# A minibinder against a HicA family toxin

The target was a type II toxin-antitoxin system HicA family toxin from Microbacteriaceae.

Target sequence: MKAREVITKITSQGGELIRQRGSHRFFRIEVNGVVAHTTVSGKDRDDIPAGLLSKIDRDLAPALGKGWTKK

Starting binder: SEENRAIAKAMLSYAKIAKAEHEASANAGTEEFDGFLVPGTDYEVDLLADTVGDQTYFFAFAYDGDNLLMQGSIKASDLDDEDAQEKFIRDVF

Here is the predicted structure of the unmutated complex.
């Protein structure tokens, strides 16, 4: 899964880019009063390693539901 | 590693200073702070606070140029708690 694809899933659900340095983007999302944060590392066309994707999914799961990266 | 632990301690020190400034401003939402160099290095620590309800969380990032060396988070209310400090140091990645 490309970094751009993950970022689009975050922003399409109301996530906000809070800070970026290089290829490291820090996101905040709030859904129904639940706030969560994650860092997406990688250029838009980079494949996200499975371990990092799993962490990103877990980080935002309180707001977006577990497995939201696979929908 | 010994270097990773030193960076994490520098992050905690900066977060404690930032907590005092943030509490004086009393703002909800996010606040960013100026970068801070890890002593004896060119590594920059960036810090931001996010206030959610009545809780404030600090997020720290250590960089070498644009390379992210480590990041961590800690609740503002936990900054004076030694067990929470050790957890932060252990959990940075």
């Amino acid at each position: 899964m490309k970094a751009r694809e993950v970022i689009t899933k975050i922003t399409s659900q109301g996530g906000e880019l809070i800070r970026q340095r290089g290829s490291h983007r820090f996101f905040r999302i709030e859904v129904n009063g639940v706030v969560a944060h994650t860092t997406v590392s990688g250029k838009d066309r980079d494949d996200i390693p499975a371990g990092l994707l799993s962490k990103i999914d877990r980080d935002l799961a309180p707001a977006l539901g577990k497995g939201w990266t696979k929908k | 590693s010994e270097e990773n632990r030193a960076i994490a301690k520098a992050m905690l020190s900066y977060a404690k200073i930032a907590k005092a400034e943030h509490e004086a401003s009393a703002n909800a939402g996010t606040e960013e702070f100026d970068g801070f160099l890890v002593p004896g290095t060119d590594y920059e620590v960036d810090l931001l606070a996010d206030t959610v309800g009545d809780q404030t969380y600090f997020f720290a990032f250590a960089y070498d140029g644009d390379n992210l060396l480590m990041q961590g988070s800690i609740k503002a209310s936990d900054l004076d708690d030694e067990d929470a400090q050790e957890k932060f140091i252990r959990d940075v990645f």

The structures and all effects on binding are computed, so they are plausible estimates rather than measurements.

## The acidic side chains of strands 1 and 2

The first trial changed the binder's Glu32, which formed a salt bridge with the target's Arg19, to Asp. The binder was expected to bind about as tightly, and the starting design remained the reference. The shorter carboxylate still reached Arg19.

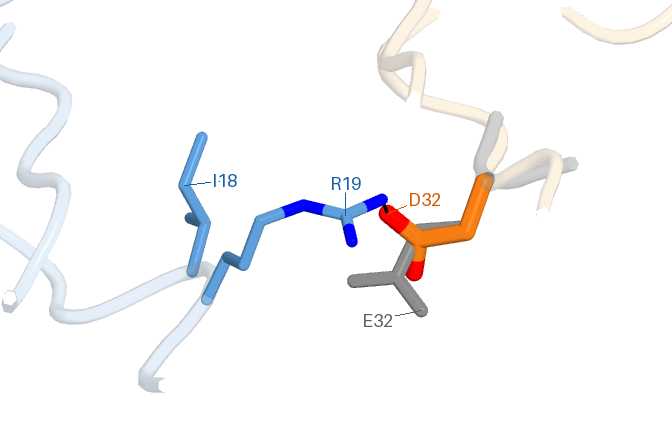
Glu32 to Asp near the target's Ile18 and Arg19, with the old side chain gray, the new one orange and target residues blue. The close-ups each come from a single predicted structure, whose polar contacts are dashed; only those that persist from model to model count as bonds in the text.

Next, binder Glu44, paired with the target's Arg21, became Gln. Predicted engagement persisted essentially unchanged, and the mutation was not kept. The neutral amide only grazed Arg21, so that salt bridge was apparently dispensable, perhaps because binder Asp46 also paired with this arginine.

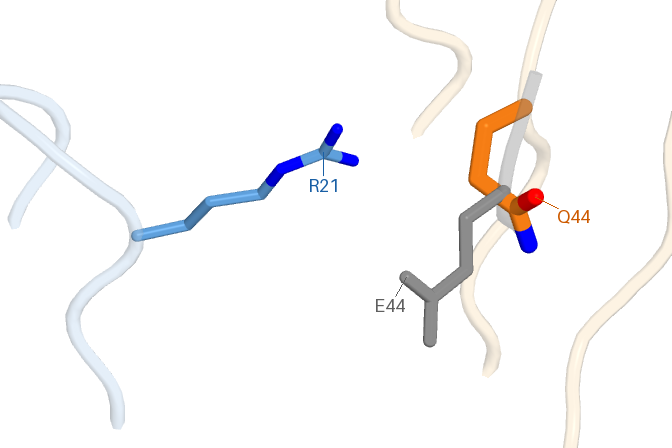
Glu44 to Gln beside the target's Arg21.

Glu32 to Gln was then combined with Asp50 to Glu. Besides the Glu32 bridge, this involved Asp50's packing and salt bridge with the target's Arg28 and its hydrogen bond to His37. Recognition was predicted to deteriorate, and the reference stood. No reliable pose emerged, so either the lost charge or the added length could have been responsible.

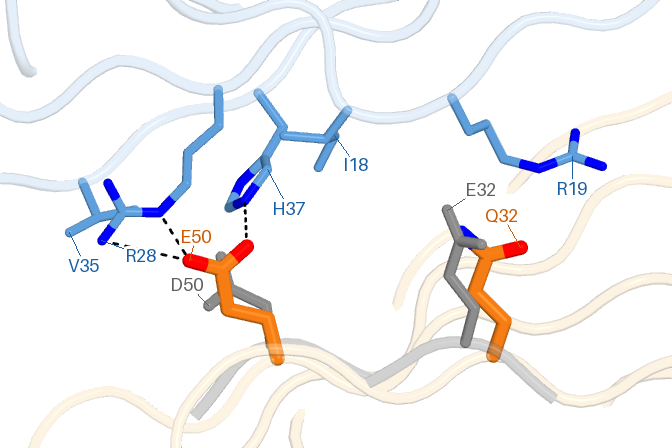
Asp50 to Glu and Glu32 to Gln, with the target's Ile18, Arg19, Arg28, Val35 and His37.

Binder Asp46, which lay against the target's Arg19 and bridged to both Arg19 and Arg21, became Glu. Modelled binding was about the same, so Asp stayed. Glu preserved the bridges and also leaned on Arg21, suggesting that either length of acid fitted.

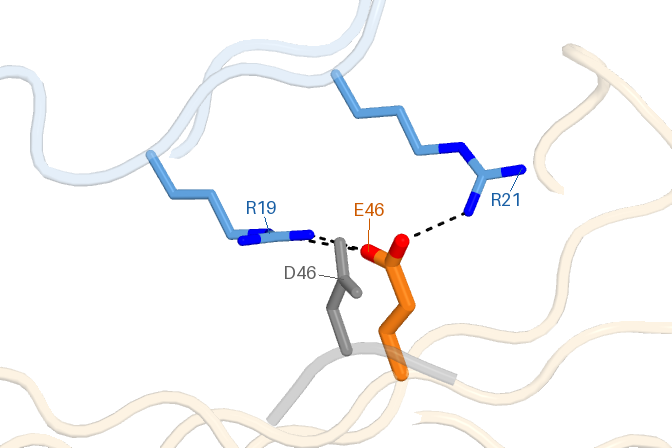
Asp46 to Glu with the target's Arg19 and Arg21.

## Strands 3 and 4 and helix 2

Binder Phe59, resting on the target's Phe26 and His37, was changed to Asn. The binder was expected to bind far more tightly, and this became the reference. Asn touched the same rings, while the binder's Phe61 newly reached the target's Arg19, Leu68 reached Thr39, and Gln71 reached Phe26. Asp46 and Asp50 gave up some packing against the target's arginines. The smaller side chain probably let the surrounding sheet settle better.

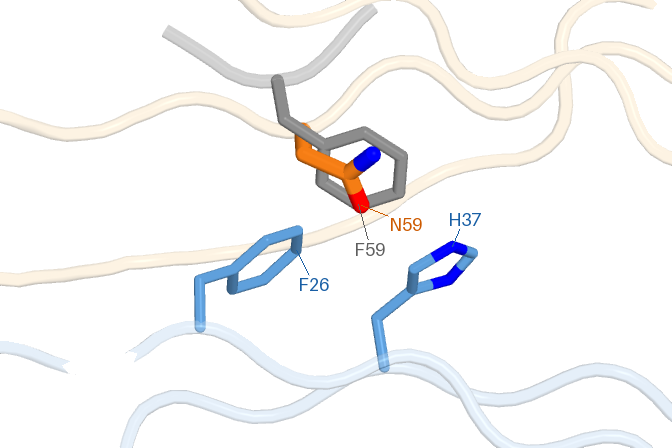
Phe59 to Asn against the target's Phe26 and His37.

Binder Leu68, now lying on the target's His24 and Thr39, became Lys. Predicted engagement waned sharply, and Leu was retained. Lys found no stable partner, and although binder Tyr63 came to rest on His24, Asp91 lost its backbone hydrogen bond with the target's Arg58. A positive charge was probably ill suited to a packing site on this arginine-rich face.

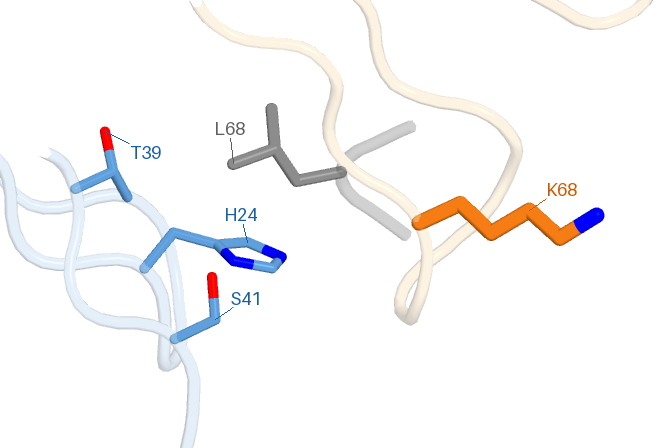
Leu68 to Lys near the target's His24, Thr39 and Ser41.

The next trial paired Thr51 to Val with Val92 to Ala in the binder. Thr51 had no persistent target contact, and Val92, in helix 2, only brushed the target's Lys55. Recognition was predicted to improve, and both mutations entered the reference. Val51 and Ala92 were just as uninvolved, so the contacts explained nothing, and neither mutation could be credited alone.

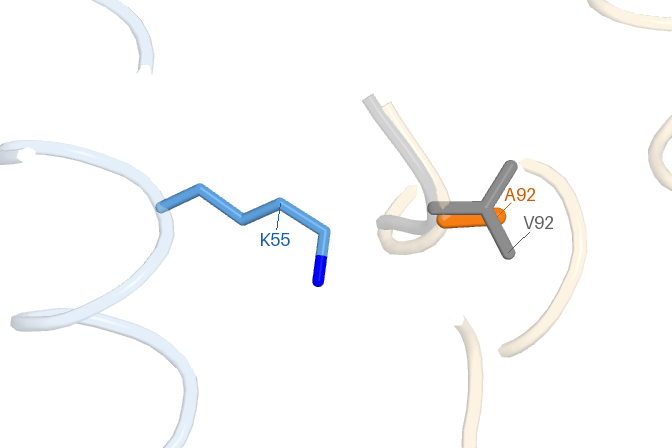
Val92 to Ala near the target's Lys55.

Leu68 to Ile came with Ala92 to Ile, altering the binder residues on the target's His24 and Thr39 and beside its Lys55. Modelled binding was greatly reduced, and both were dropped. Ile68 kept His24 but missed Thr39, Ile92 still scarcely met Lys55, and binder Leu48 slipped off the target's Ile18. Branching near the backbone may have fitted poorly at 68, though position 92 could also have contributed.

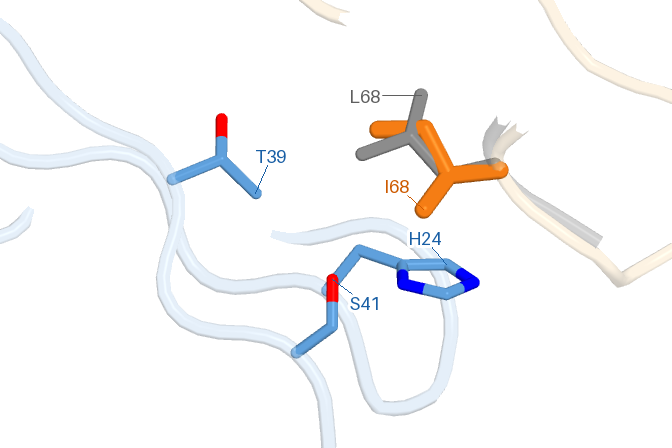
Leu68 to Ile near the target's His24, Thr39 and Ser41.

## The sheet facing the target's Phe26

Binder Leu48, in strand 2, covered the target's Ile18, Arg19 and Phe26. With Pro there, the binder was expected to bind far less tightly, so Leu stayed. Pro touched only Arg19, and despite some new packing elsewhere, binder Asp46 lost its bridge to the target's Arg21 and Asn59 left His37. Proline offers less hydrophobic reach and lacks a backbone NH, so it probably also distorted the strand.

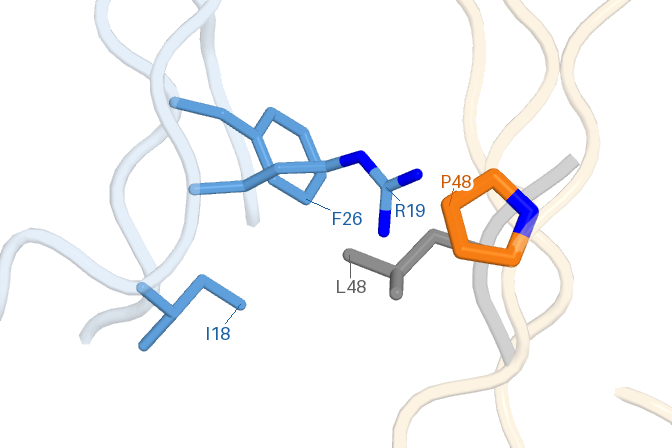
Leu48 to Pro with the target's Ile18, Arg19 and Phe26.

Binder Asn59, on the target's Phe26 and His37, became His. Predicted engagement fell steeply, leaving the reference in place. His met the same rings, but the binder's Asp50 lost its hydrogen bond to His37, Val52 left the target's Val35, and Gln71 lost its backbone hydrogen bond with Lys55. Even this modest ring seemed too bulky.

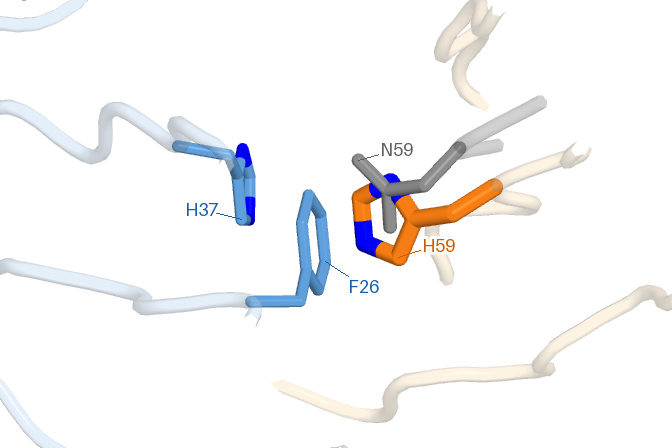
Asn59 to His against the target's Phe26 and His37.

Asn59 was then returned to Phe at the same site. Recognition was predicted to deteriorate greatly, and Asn was kept. Phe again met both target rings, and binder Asp66 gained a salt bridge with the target's Arg21, but Leu48, Asp50 and Val52 all lost packing. Again, a ring at 59 appeared to cost its neighbours their fit.

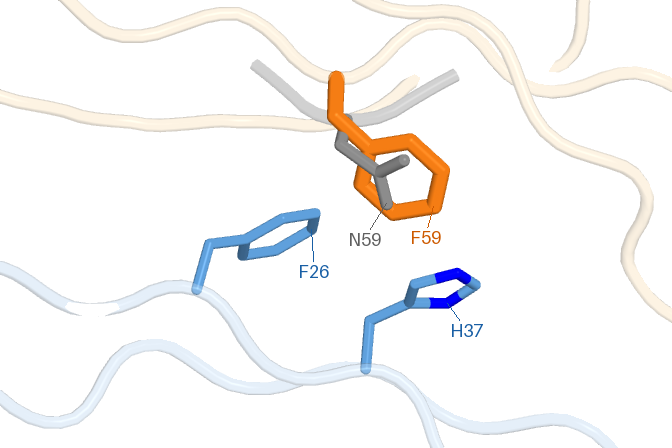
Asn59 to Phe against the target's Phe26 and His37.

## Around the target's His24 and His37

Leu68 to Phe was tried with Ser73 to Asn. The binder's Leu68 lay on the target's His24 and Thr39, while Ser73 skimmed Phe26 and His37. Modelled binding was much reduced, and neither was adopted. Phe68 kept Leu's partners and Asn73 hydrogen-bonded to His37, but binder Gln71 lost its hydrogen bonds to Thr39, and Asp66 its backbone bond with His24. New contacts with the target's Arg28 and Lys55 evidently did not compensate. Either larger side chain might have displaced Gln71.

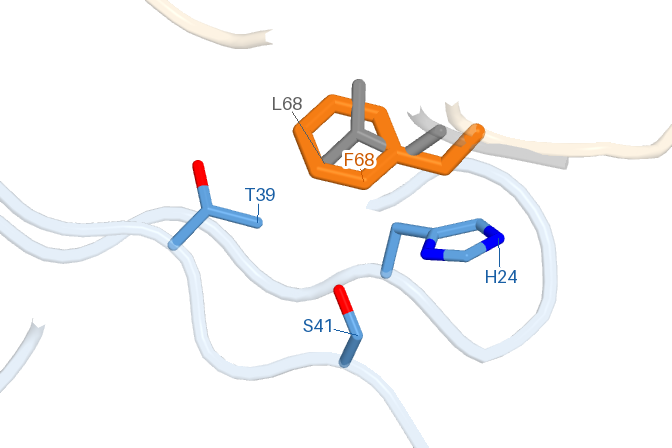
Leu68 to Phe near the target's His24, Thr39 and Ser41.

Binder Tyr57, lying across the target's Val35 and His37, became Arg. The binder was expected to bind far less tightly, and Tyr stayed. There was no trustworthy pose to inspect, but exchanging a flat ring for a positive charge plausibly suited this basic surface badly.

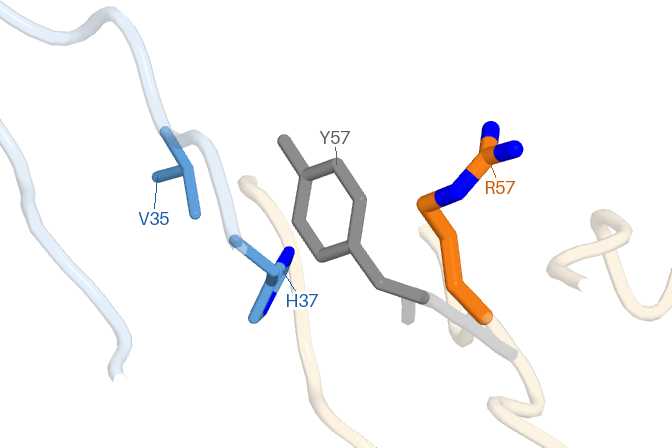
Tyr57 to Arg near the target's Val35 and His37.

Binder Tyr63, which hydrogen-bonded to the target's Arg19 and lay against Arg21, became Asp. Predicted engagement dropped sharply, and the reference held. This variant could not be placed confidently either. Although an acid might complement arginines, Asp presumably lacked the ring's reach and packing surface.

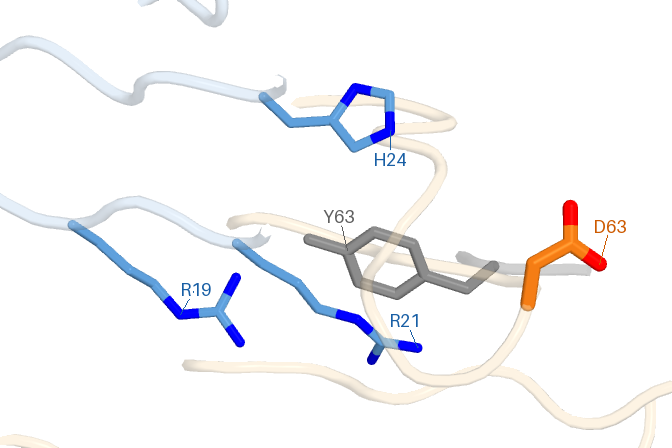
Tyr63 to Asp, laid onto the earlier design's pose, with the target's Arg19, Arg21 and His24.

Asn59 to Glu was combined with Ala92 to Val, at the binder positions facing the target's Phe26 and His37 and its Lys55. Recognition was predicted to be far poorer, and both were discarded. Glu kept the ring contacts and hydrogen-bonded to His37, Val92 only grazed Lys55, and binder Leu48 came off the target's Arg19. Glu may have been too long or unfavourably charged, but its effect could not be separated from that of Val92.

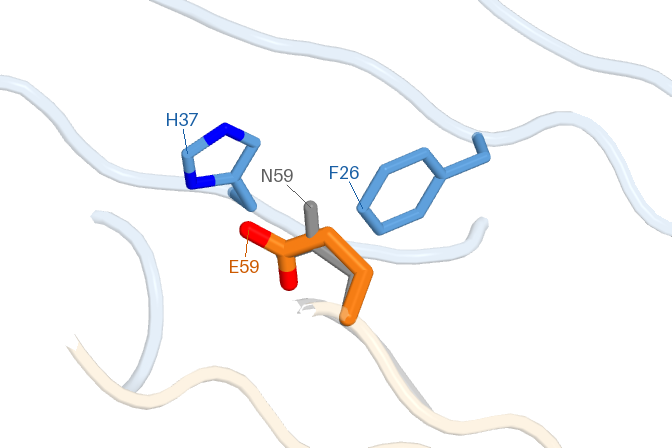
Asn59 to Glu against the target's Phe26 and His37.

Binder Leu68, on the target's His24 and Thr39, became Met. Modelled binding was roughly unchanged, and Leu remained. Met preserved that packing and added a backbone hydrogen bond with His24, which binder Tyr63 now also touched. A flexible, uncharged chain of similar size apparently served equally well.

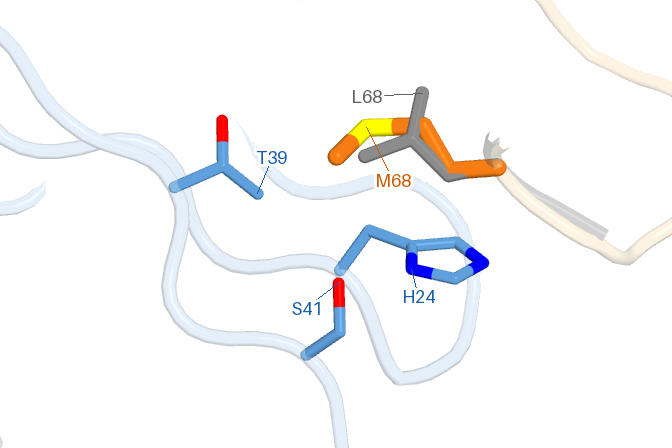
Leu68 to Met near the target's His24, Thr39 and Ser41.

## The whole interface

The best design carried Thr51 to Val, Phe59 to Asn and Val92 to Ala. It was predicted to bind far better than the start, with a confidently modelled interface.

Final binder: SEENRAIAKAMLSYAKIAKAEHEASANAGTEEFDGFLVPGTDYEVDLLADVVGDQTYFNAFAYDGDNLLMQGSIKASDLDDEDAQEKFIRDAF

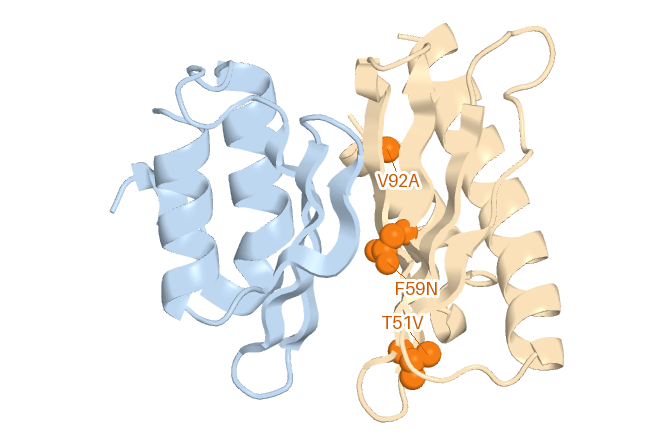
The final complex, with the target pale blue, the binder pale orange and side chains that differ from the start as orange spheres.

The predictions favored a sheet presenting acids to the target's arginines: binder positions 32 and 46 to Arg19, 46 to Arg21, and 50 to Arg28. Asp or Glu served at 32 and 46, and the charge at 44 was optional. Binder Asp91 also paired with the target's Arg58, though it went untested, as did Gln71, which hydrogen-bonded to Thr39.

For packing, they favored the binder's Leu48 over the target's Ile18 and Phe26, Tyr57 on Val35 and His37, Tyr63 against Arg21, and Leu or Met at 68 on His24 and Thr39. Position 59 did best with small, neutral Asn, and Val51 and Ala92 were supported only as a pair. The predictions argued against rings at 59, proline at 48, positive charge at 57 or 68, and trading Tyr63 for a short acid.